Fitting a minibinder to a Rokubacteria S9 peptidase

The chemical problem at this site is how to cover a strand's backbone hydrogen-bonding groups and the largely hydrophobic side chains around it, while leaving nearby charges partnered or in water. The target is a peptidase S9 prolyl oligopeptidase catalytic domain-containing protein from a Candidatus Rokubacteria bacterium, and the binder has 73 residues. All structures and changes in binding here are predictions, not measurements.

Target sequence: MLLAMRPFDARYGALPQPAGSPAADATVRCVIMTSPVIDPLGRYHYAKQLKAGGQPYPPLVDEVLPCHDAYWQSEDAMAEGCPALALERGEKVQLPPVLYLQGTEDLAHPRPHLDRFVAAYRRAGGVLDLELFEGEGQGFIMRKAGSPASNRALEMIIEFVHKQVR

Starting binder: NRLRNMKFDPSLPLVIIELPSTDEAARRLVERIVQRLIDRGVDANVLFPLGTVDSPGGPQYYMINLKERREEQ

Modelled complex:
């Protein structure tokens, strides 16, 4: 998400920009998010809090903490990687159309983090289409290829992109 | 590596697809998306930036360069 909001920020692998091109046309046309890590700091703190409460805790806690450390290396970086925080503080960013797809049973991508981002994106004036797939878990689009839910998600993605190119 | 010869054209529309992984299953999904776009008359090239972090601790994504539709039938 942040690459789309900050297309020319070198911290996120800035996109090349041709001389004389309109910045809006040279930027991201739309974003499709499928089970994204939308609140890296929030998920990290949630996992730390669960671990501090002692066992039993969800097995995902022992996956989340080392994976966040490997990706971000610091909590300051995780905070900088939270699109909702940038939006909530009024940062001036690009707001391409978003399609956000997630299963309701996806325990690795907490609903409160999704809700925070969606509210912040819409409050900033961004257009976001949210689809929650009832009963589906994480990775259902990739791991359950050919299922009715996976096929519907694929068709939504194709339709969304097709709308954005003209 | 199969993506080394892909041309990034900054004058063409760019789409970002964020996924929970960038493994073989994710690559297949992105290829199906691109093929379905081509079938509907949207030229598309998959881009995979060098140095993408392969960890579920943060965003993992593919980029797609799209061309404008030239003919509708």
């Amino acid at each position: 998400m942040l690459l789309a909001m900050r297309p020319f920020d070198a911290r996120y692998g800035a996109l090349p920009q041709p001389a004389g091109s309109p910045a809006a046309d040279a930027t991201v046309r739309c974003v499709i998010m499928t089970s994204p890590v939308i609140d890296p700091l929030g998920r990290y703190h949630y996992a730390k809090q669960l671990k501090a409460g002692g066992q039993p805790y969800p097995p995902l806690v022992d996956e989340v903490l080392p994976c966040h450390d490997a990706y971000w290396q610091s909590e300051d970086a995780m905070a900088e990687g939270c699109p909702a925080l940038a939006l909530e503080r009024g940062e001036k960013v690009q707001l391409p159309p978003v399609l956000y797809l997630q299963g309701t049973e996806d325990l690795a991508h907490p609903r409160p983090h999704l809700d925070r981002f969606v509210a912040a994106y819409r409050r900033a004036g961004g257009v976001l289409d949210l689809e929650l797939f009832e009963g589906e878990g994480q990775g259902f689009i990739m791991r359950k290829a050919g299922s009715p839910a996976s096929n519907r998600a694929l068709e939504m993605i194709i339709e969304f992109v097709h709308k954005q190119v003209r | 590596n199969r993506l080394r010869n892909m041309k990034f054209d900054p004058s063409l529309p760019l789409v970002i697809i964020e996924l929970p992984s960038t493994d073989e299953a994710a690559r297949r999904l992105v290829e199906r998306i691109v093929q379905r776009l081509i079938d509907r008359g949207v030229d598309a090239n998959v881009l995979f930036p060098l140095g993408t972090v392969d960890s579920p601790g943060g965003p993992q994504y593919y980029m797609i360069n799209l061309k404008e539709r030239r003919e509708e039938q």

The binder starts with its first strand paired along target Arg29 to Thr34, its first helix against the target helix bearing Ile158, and a loop near target Tyr71. Each trial makes substitutions in the running best, initially this starting binder, and is compared with it.

Trial 1. The Phe8Pro/Val53Pro change seems to help predicted binding. Both positions are in binder loops. Phe8 gives up its contact with target Pro16, while Pro53 reaches target Tyr71, which valine did not steadily touch. Proline stiffens a loop and sits well against aromatic rings, a plausible source of the gain, though neither substitution is tested alone. The pair becomes the running best.

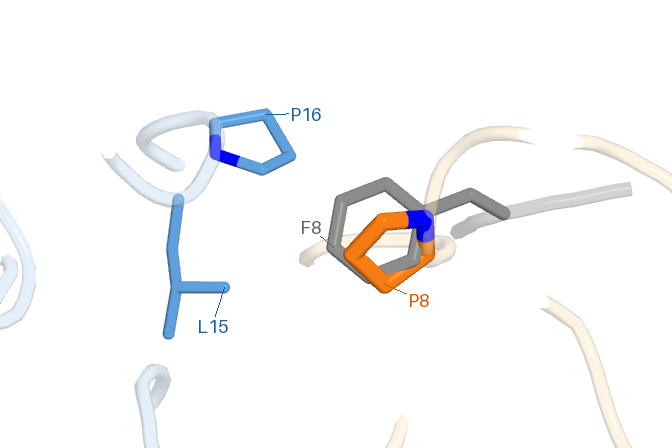
Phe8Pro beside target Leu15 and Pro16, with the old side chain gray, the new one orange and target residues blue. Throughout, dashed lines are the polar contacts of just the one model drawn; the text counts only contacts that most of the models share.

Trial 2. What Lys7Glu/Phe48Leu produces in the model is essentially unaltered binding. Neither binder position, one in a loop and one in the second strand, engages the target before or after, which probably explains why a charge reversal and a lost ring matter so little. Binder Leu19 slips off target Thr34 without evident cost. The running best stays.

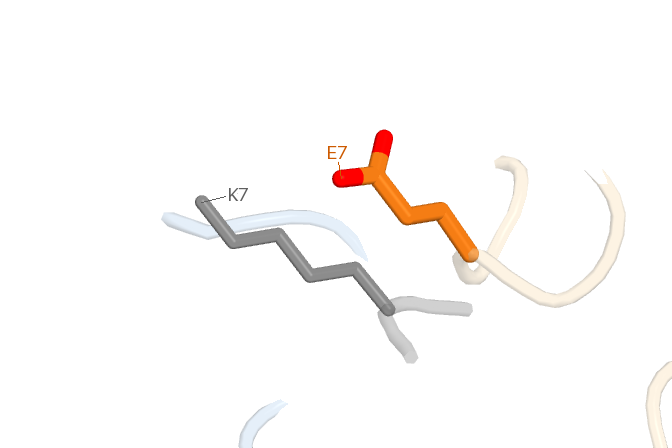
Lys7Glu, with no target residue near enough to draw.

Trial 3. The Ala25Glu/Arg69Leu variant shows better predicted binding. Position 25, in the binder's first helix, only grazes target Met142 either way, and position 69, in the second helix, stays out of contact. The binder resettles, bringing its Pro8, Val42 and Tyr61 against target Pro18, His162 and Pro16 respectively, while losing contacts elsewhere. Local contacts do not explain the gain, so it may be indirect. Both substitutions carry forward.

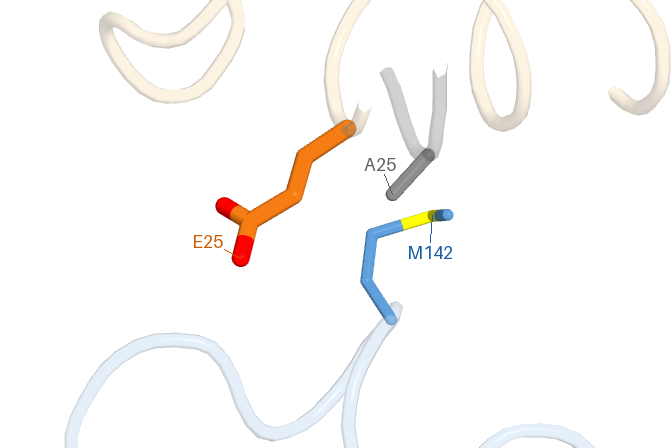
Ala25Glu near target Met142.

Trial 4. Computed for Leu37Trp/Thr52Ile: weaker binding to the target. In the binder's first helix, Trp37 keeps leucine's contacts with target Ile158 and Val161, adds Ile157, and hydrogen-bonds to the Ile158 backbone. Binder loop residue Ile52 newly touches target Tyr71. Added contacts evidently do not guarantee a better fit; the indole may be too bulky between the helices, or Ile52 may disturb its loop. Neither is kept.

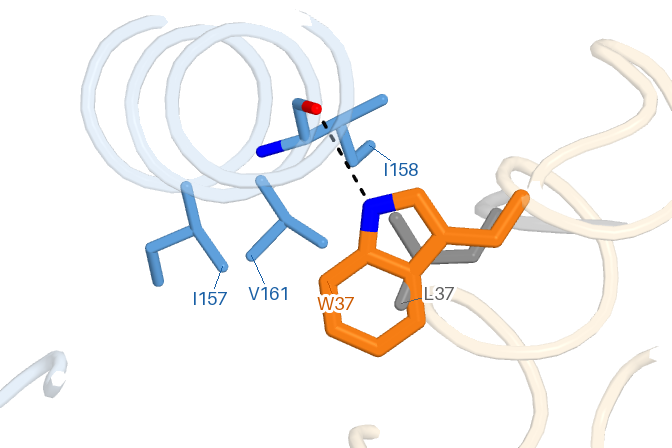
Leu37Trp with target Ile157, Ile158 and Val161.

Trial 5. The Ile16Phe/Glu18Asn/Pro53Ile substitutions sharply reduce predicted affinity. On the binder's pairing strand, Ile16 sits among target Leu3, Ala4, Val28 and Val31; phenylalanine keeps these and reaches Leu15 too. Asn18 loses glutamate's hydrogen bond to the target Met1 backbone, and Ile53 trades proline's contacts with target Cys67 and Tyr71 for Leu3. The binder moves, perhaps because the ring crowds its pocket, but any of the three could contribute. The variant is dropped.

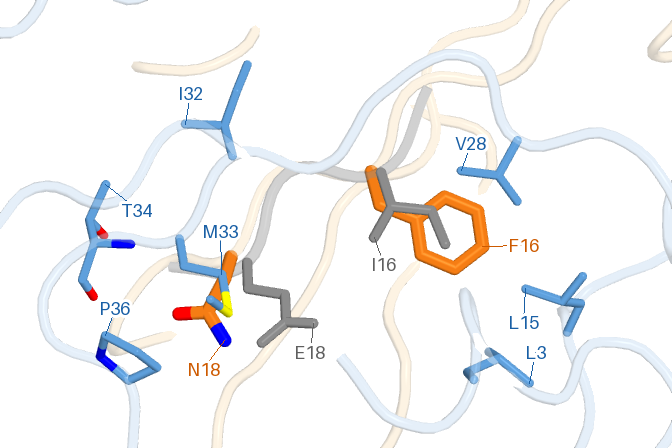
Ile16Phe and Glu18Asn with target Leu3, Leu15, Val28, Ile32, Met33, Thr34 and Pro36.

Trial 6. In silico, Leu14Tyr/Arg40Leu should lower affinity for the target. Binder strand position 14 keeps its backbone bond to target Arg29, but its side chain swings from target Val28 to Leu15. In the first helix, position 40 moves from target Ile158 to His162, and the binder shifts overall. Removing a positive charge near target Glu159 could be costly, as could accommodating the tyrosine. The running best stands.

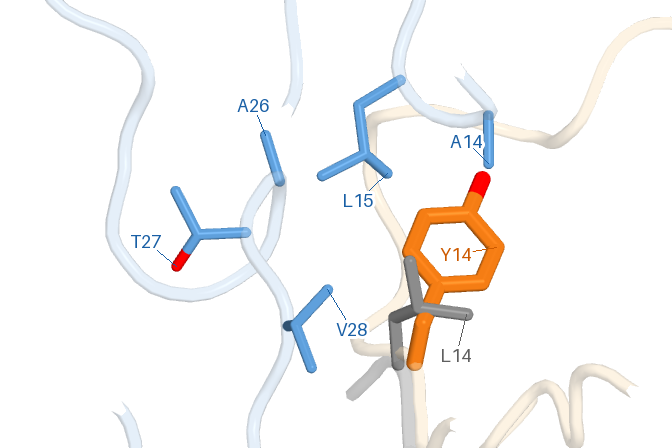
Leu14Tyr with target Ala14, Leu15, Ala26, Thr27 and Val28.

Trial 7. The Glu18Tyr/Leu29Met change seems to do little to modelled binding. Binder Tyr18 preserves the backbone bonds to target Ile32 and Thr34 and the hydrogen bond to Met1, and adds nonpolar contact with Met1 and Val31. Binder Met29, in the first helix, covers target Ile141 and Met142 as leucine did, suggesting that either flexible hydrophobe suits this patch. Neither is adopted.

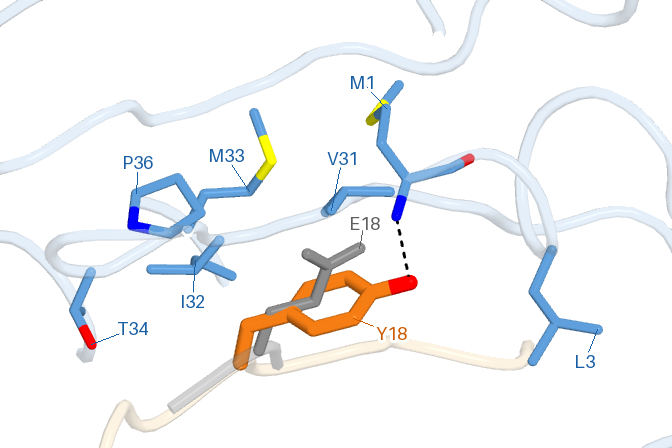
Glu18Tyr with target Met1, Val31, Ile32, Met33 and Thr34.

Trial 8. What Pro13Ala/Leu14Gln/Glu18Asp produces is about the same predicted binding. Binder Ala13, just before the strand, still touches target Arg29 and Val165. Gln14 exchanges target Val28 for Pro18, and the shorter Asp18 loses the bond to target Met1. The strand's backbone pairing survives, and it appears to matter more than these side chains. The running best is unchanged.

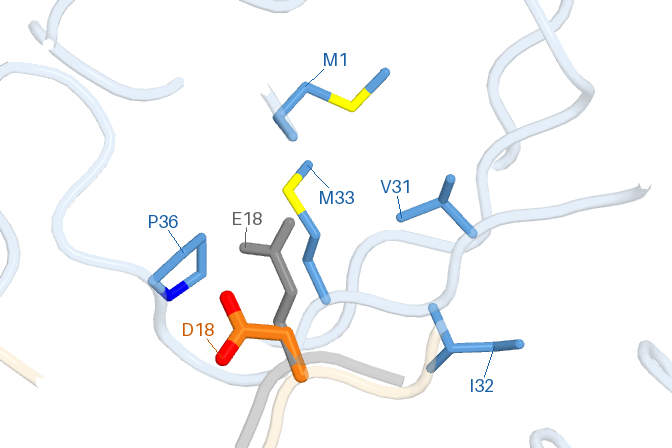
Glu18Asp with target Met1, Val31, Ile32, Met33 and Pro36.

Trial 9. The Ile16Gln/Leu29Ala variant shows far poorer predicted binding. Binder Gln16 keeps its backbone bonds to target Cys30 and Ile32 but loses isoleucine's contacts with Leu3, Ala4, Val28 and Val31. Binder Ala29 leaves target Ile141 and only brushes Met142, and the binder repositions. Stripping two hydrophobic patches at once is the likely cause, with each one's share unknown. The pair is discarded.

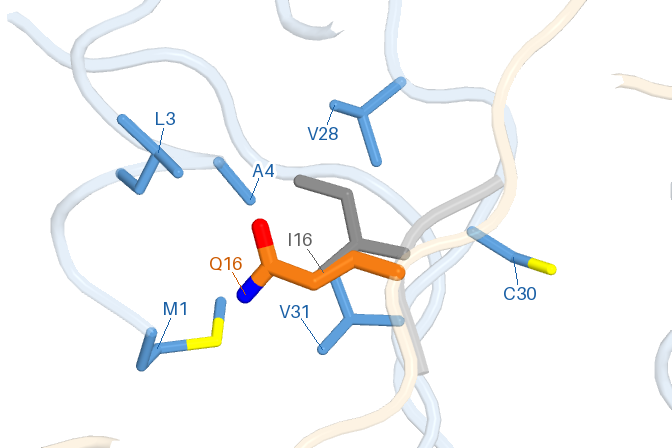
Ile16Gln with target Leu3, Ala4, Val28, Cys30 and Val31.

Trial 10. Computed for Ile33Val/Leu37Phe: roughly unaltered binding. In the binder's first helix, the smaller Val33 loosens its hold on target Leu154 and Ile157, while Phe37 retains Ile158 and Val161. This face apparently accepts a ring at 37, at least beside a smaller neighbor, so the result with tryptophan is no general ban on aromatics. The running best holds.

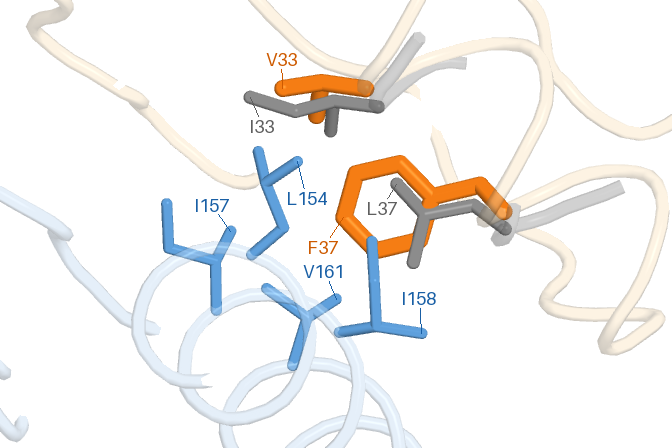
Leu37Phe and Ile33Val with target Leu154, Ile157, Ile158 and Val161.

Trial 11. The Leu14Thr/Val15Ile/Asp54Met substitutions reduce predicted affinity. Binder Thr14 loses target Val28, Ile15 touches target Cys30 and Val161 just as valine did, and loop residue Met54 gives up aspartate's faint contact with target Cys67. The binder shifts, and its Glu18 loses a backbone hydrogen bond to target Thr34. Extra bulk at 15 might pry at the strand pairing, though the cause is not isolated. None is kept.

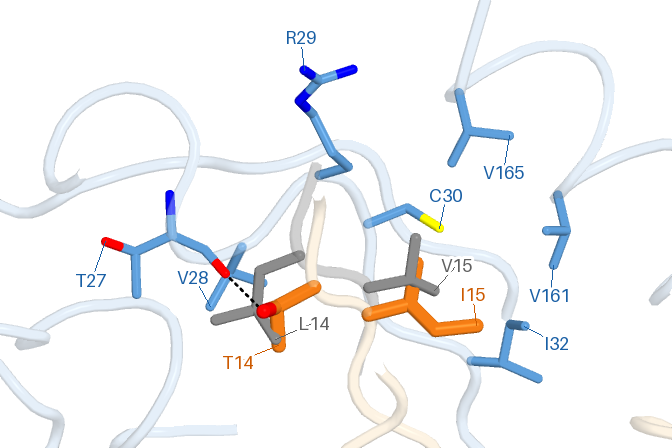
Val15Ile and Leu14Thr with target Val28, Arg29, Cys30, Val161 and Val165.

Trial 12. In silico, Leu14Glu/Arg32Asp/Pro49Gln should raise affinity for the target. Binder Glu14 lets go of target Val28 but keeps the backbone bond to Arg29. Asp32, in the first helix, grazes only target Leu154, where arginine also brushed Ile141 and Ala145, and Gln49, in the second strand, comes just within reach of target Leu3. These contacts explain little. Subtly better seating is possible, since binder Leu19, Leu29 and Asp54 now meet target Thr34, Leu154 and Cys67 respectively. All three substitutions join the running best.

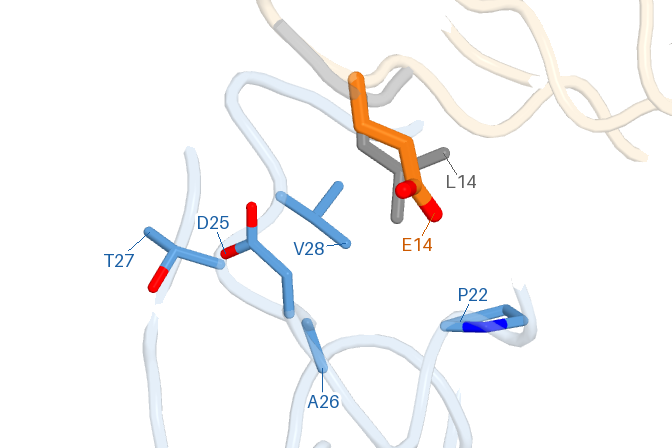
Leu14Glu with target Pro22, Asp25, Ala26, Thr27 and Val28.

Trial 13. The Ile16Trp/Val42Ile change seems to hurt badly in the prediction. Binder Trp16 touches target Leu3, Ala4 and Val28 but no longer Val31, while loop residue Ile42 keeps valine's contact with target His162. The binder moves, its Ile17 leaves target Ile32, and its Glu18 loses a backbone bond to Thr34. Together with the phenylalanine variant, this suggests that large rings at 16 wedge the strand out of position. The running best stays.

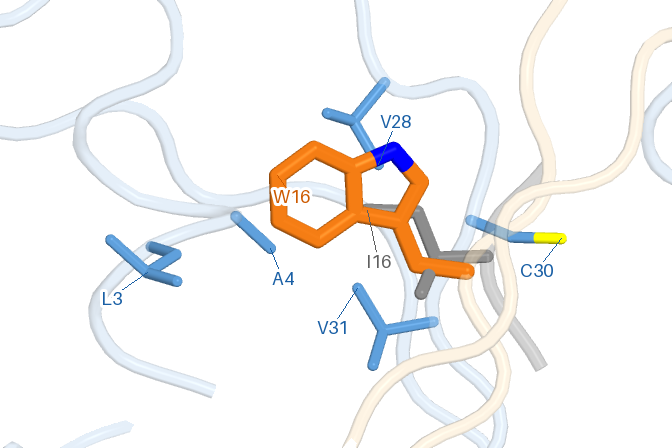
Ile16Trp with target Leu3, Ala4, Val28, Cys30 and Val31.

Trial 14. What Glu25Ala/Ile33Ala produces is little change in computed binding. Restoring binder Ala25 firms up a marginal contact with target Met142, while Ala33 loses Ile157 and only skims Leu154 and Ile158. Binder Asp32, Arg36 and Arg40 gain contacts on that target helix and may compensate. Neither Glu25 nor a bulky residue at 33 looks essential. The pair is not adopted.

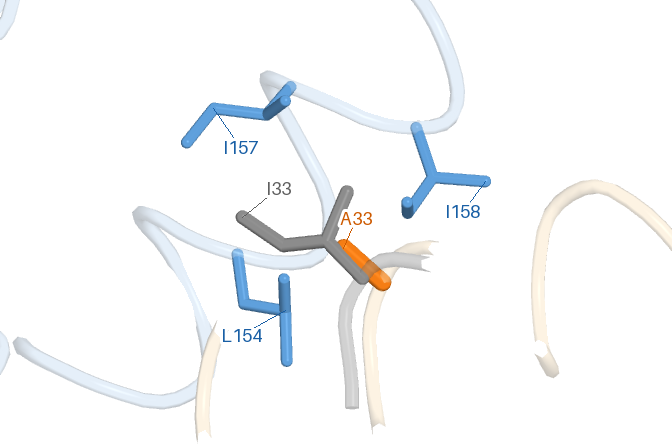
Ile33Ala with target Leu154, Ile157 and Ile158.

Trial 15. The Ile16Val/Glu18Lys variant shows essentially unchanged predicted binding. Binder Val16 loses target Leu3 and Ala4 but holds Val28 and Val31, so a compact, branched hydrophobe seems sufficient. Lys18 loses the bond to target Met1 yet keeps the backbone pairing and the Met33 contact, which suggests that charge matters little there. The running best is retained.

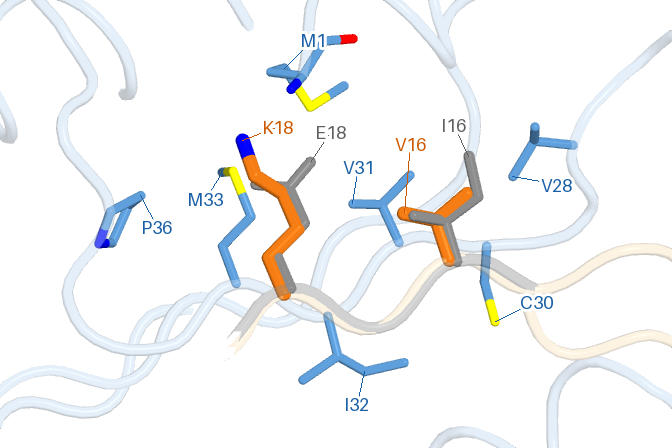
Ile16Val and Glu18Lys with target Met1, Val28, Val31, Ile32 and Met33.

Trial 16. Computed for Asn5Arg/Pro20Asp: about the same binding. Binder loop position 5 stays clear of the target. Just past the pairing strand, Asp20 keeps target Ser35 but gives up proline's contacts with Thr34 and Met142. Binder Ser21 picks up Met142, possibly offsetting the loss. Neither substitution carries forward.

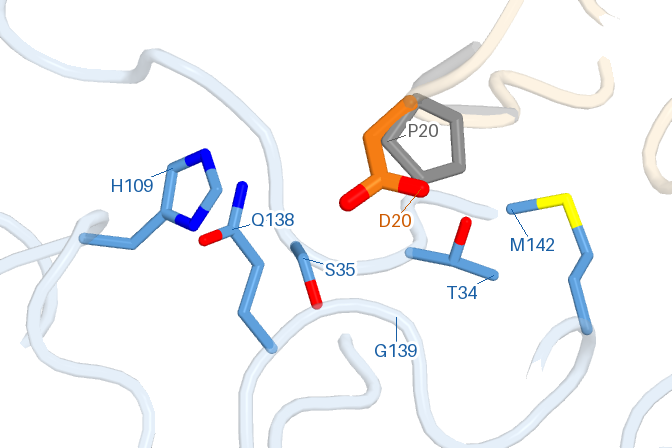
Pro20Asp with target Thr34, Ser35, His109, Gln138, Gly139 and Met142.

Trial 17. The Glu25Asn/Pro53Ala substitutions are about neutral for predicted affinity. Binder Asn25 skims target Met142 and loses glutamate's faint contact with Arg143. Ala53 lies against target Tyr71 and Trp72 as proline did, although binder Asp54 leaves Cys67. A small nonpolar residue may be all this spot needs, with proline's rigidity optional. The running best stays.

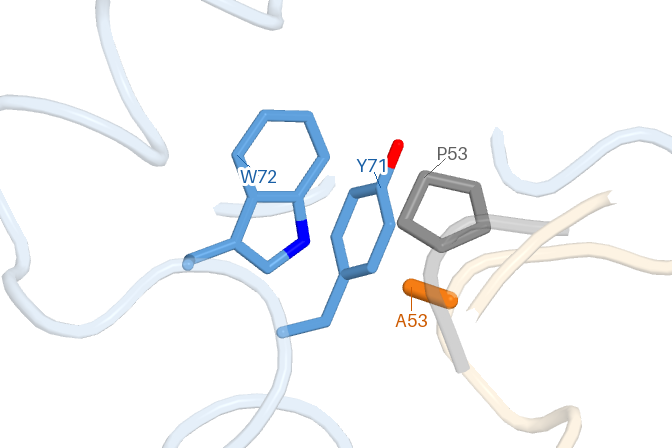
Pro53Ala with target Tyr71 and Trp72.

The overall best is the design from trial 12, carrying Phe8Pro/Leu14Glu/Ala25Glu/Arg32Asp/Pro49Gln/Val53Pro/Arg69Leu. It is predicted to bind far better than the start, with a confidently modelled interface.

Final binder: NRLRNMKPDPSLPEVIIELPSTDEEARRLVEDIVQRLIDRGVDANVLFQLGTPDSPGGPQYYMINLKELREEQ

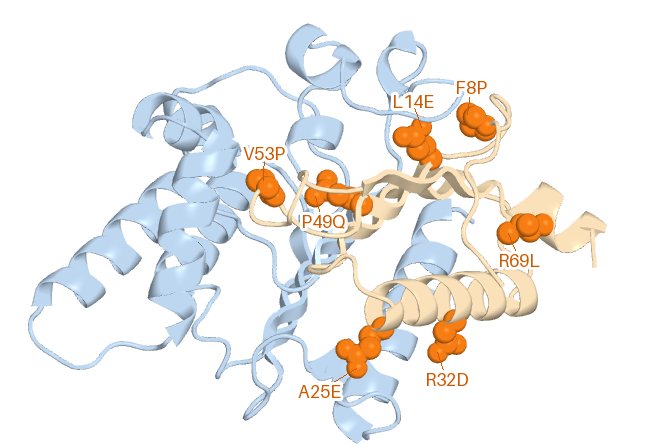
The whole final complex, with the target pale blue, the binder pale orange and side chains that differ from the start as orange spheres.

The predictions favor a binder whose positions 14, 16 and 18 pair through their backbone with target Arg29, Cys30, Ile32 and Thr34. Position 16 looks the most selective, suiting isoleucine or valine against target Val28 and Val31. Every variant with phenylalanine, tryptophan or glutamine there fares far worse, although each carries other substitutions. Valine is the safer choice at 15. Position 18 accepts acidic, basic or aromatic side chains, and 14 accepts glutamate or glutamine, whereas its tyrosine and threonine variants lose ground.

On the binder's helix, the models favor leucine or methionine at 29 over target Ile141 and Met142, and leucine or phenylalanine at 37 over target Ile158 and Val161, while 33 can be small. Binder Arg40, which forms a salt bridge with target Glu159 in the final model, seems worth keeping. In the binder's loop, proline or alanine at 53 suits target Tyr71 and Trp72, and Asp54 forms a salt bridge with target Arg43 and a hydrogen bond with His68. Above all, the predictions argue against oversized side chains at 16 and 37, and against stripping the hydrophobic contacts at 16 and 29 together.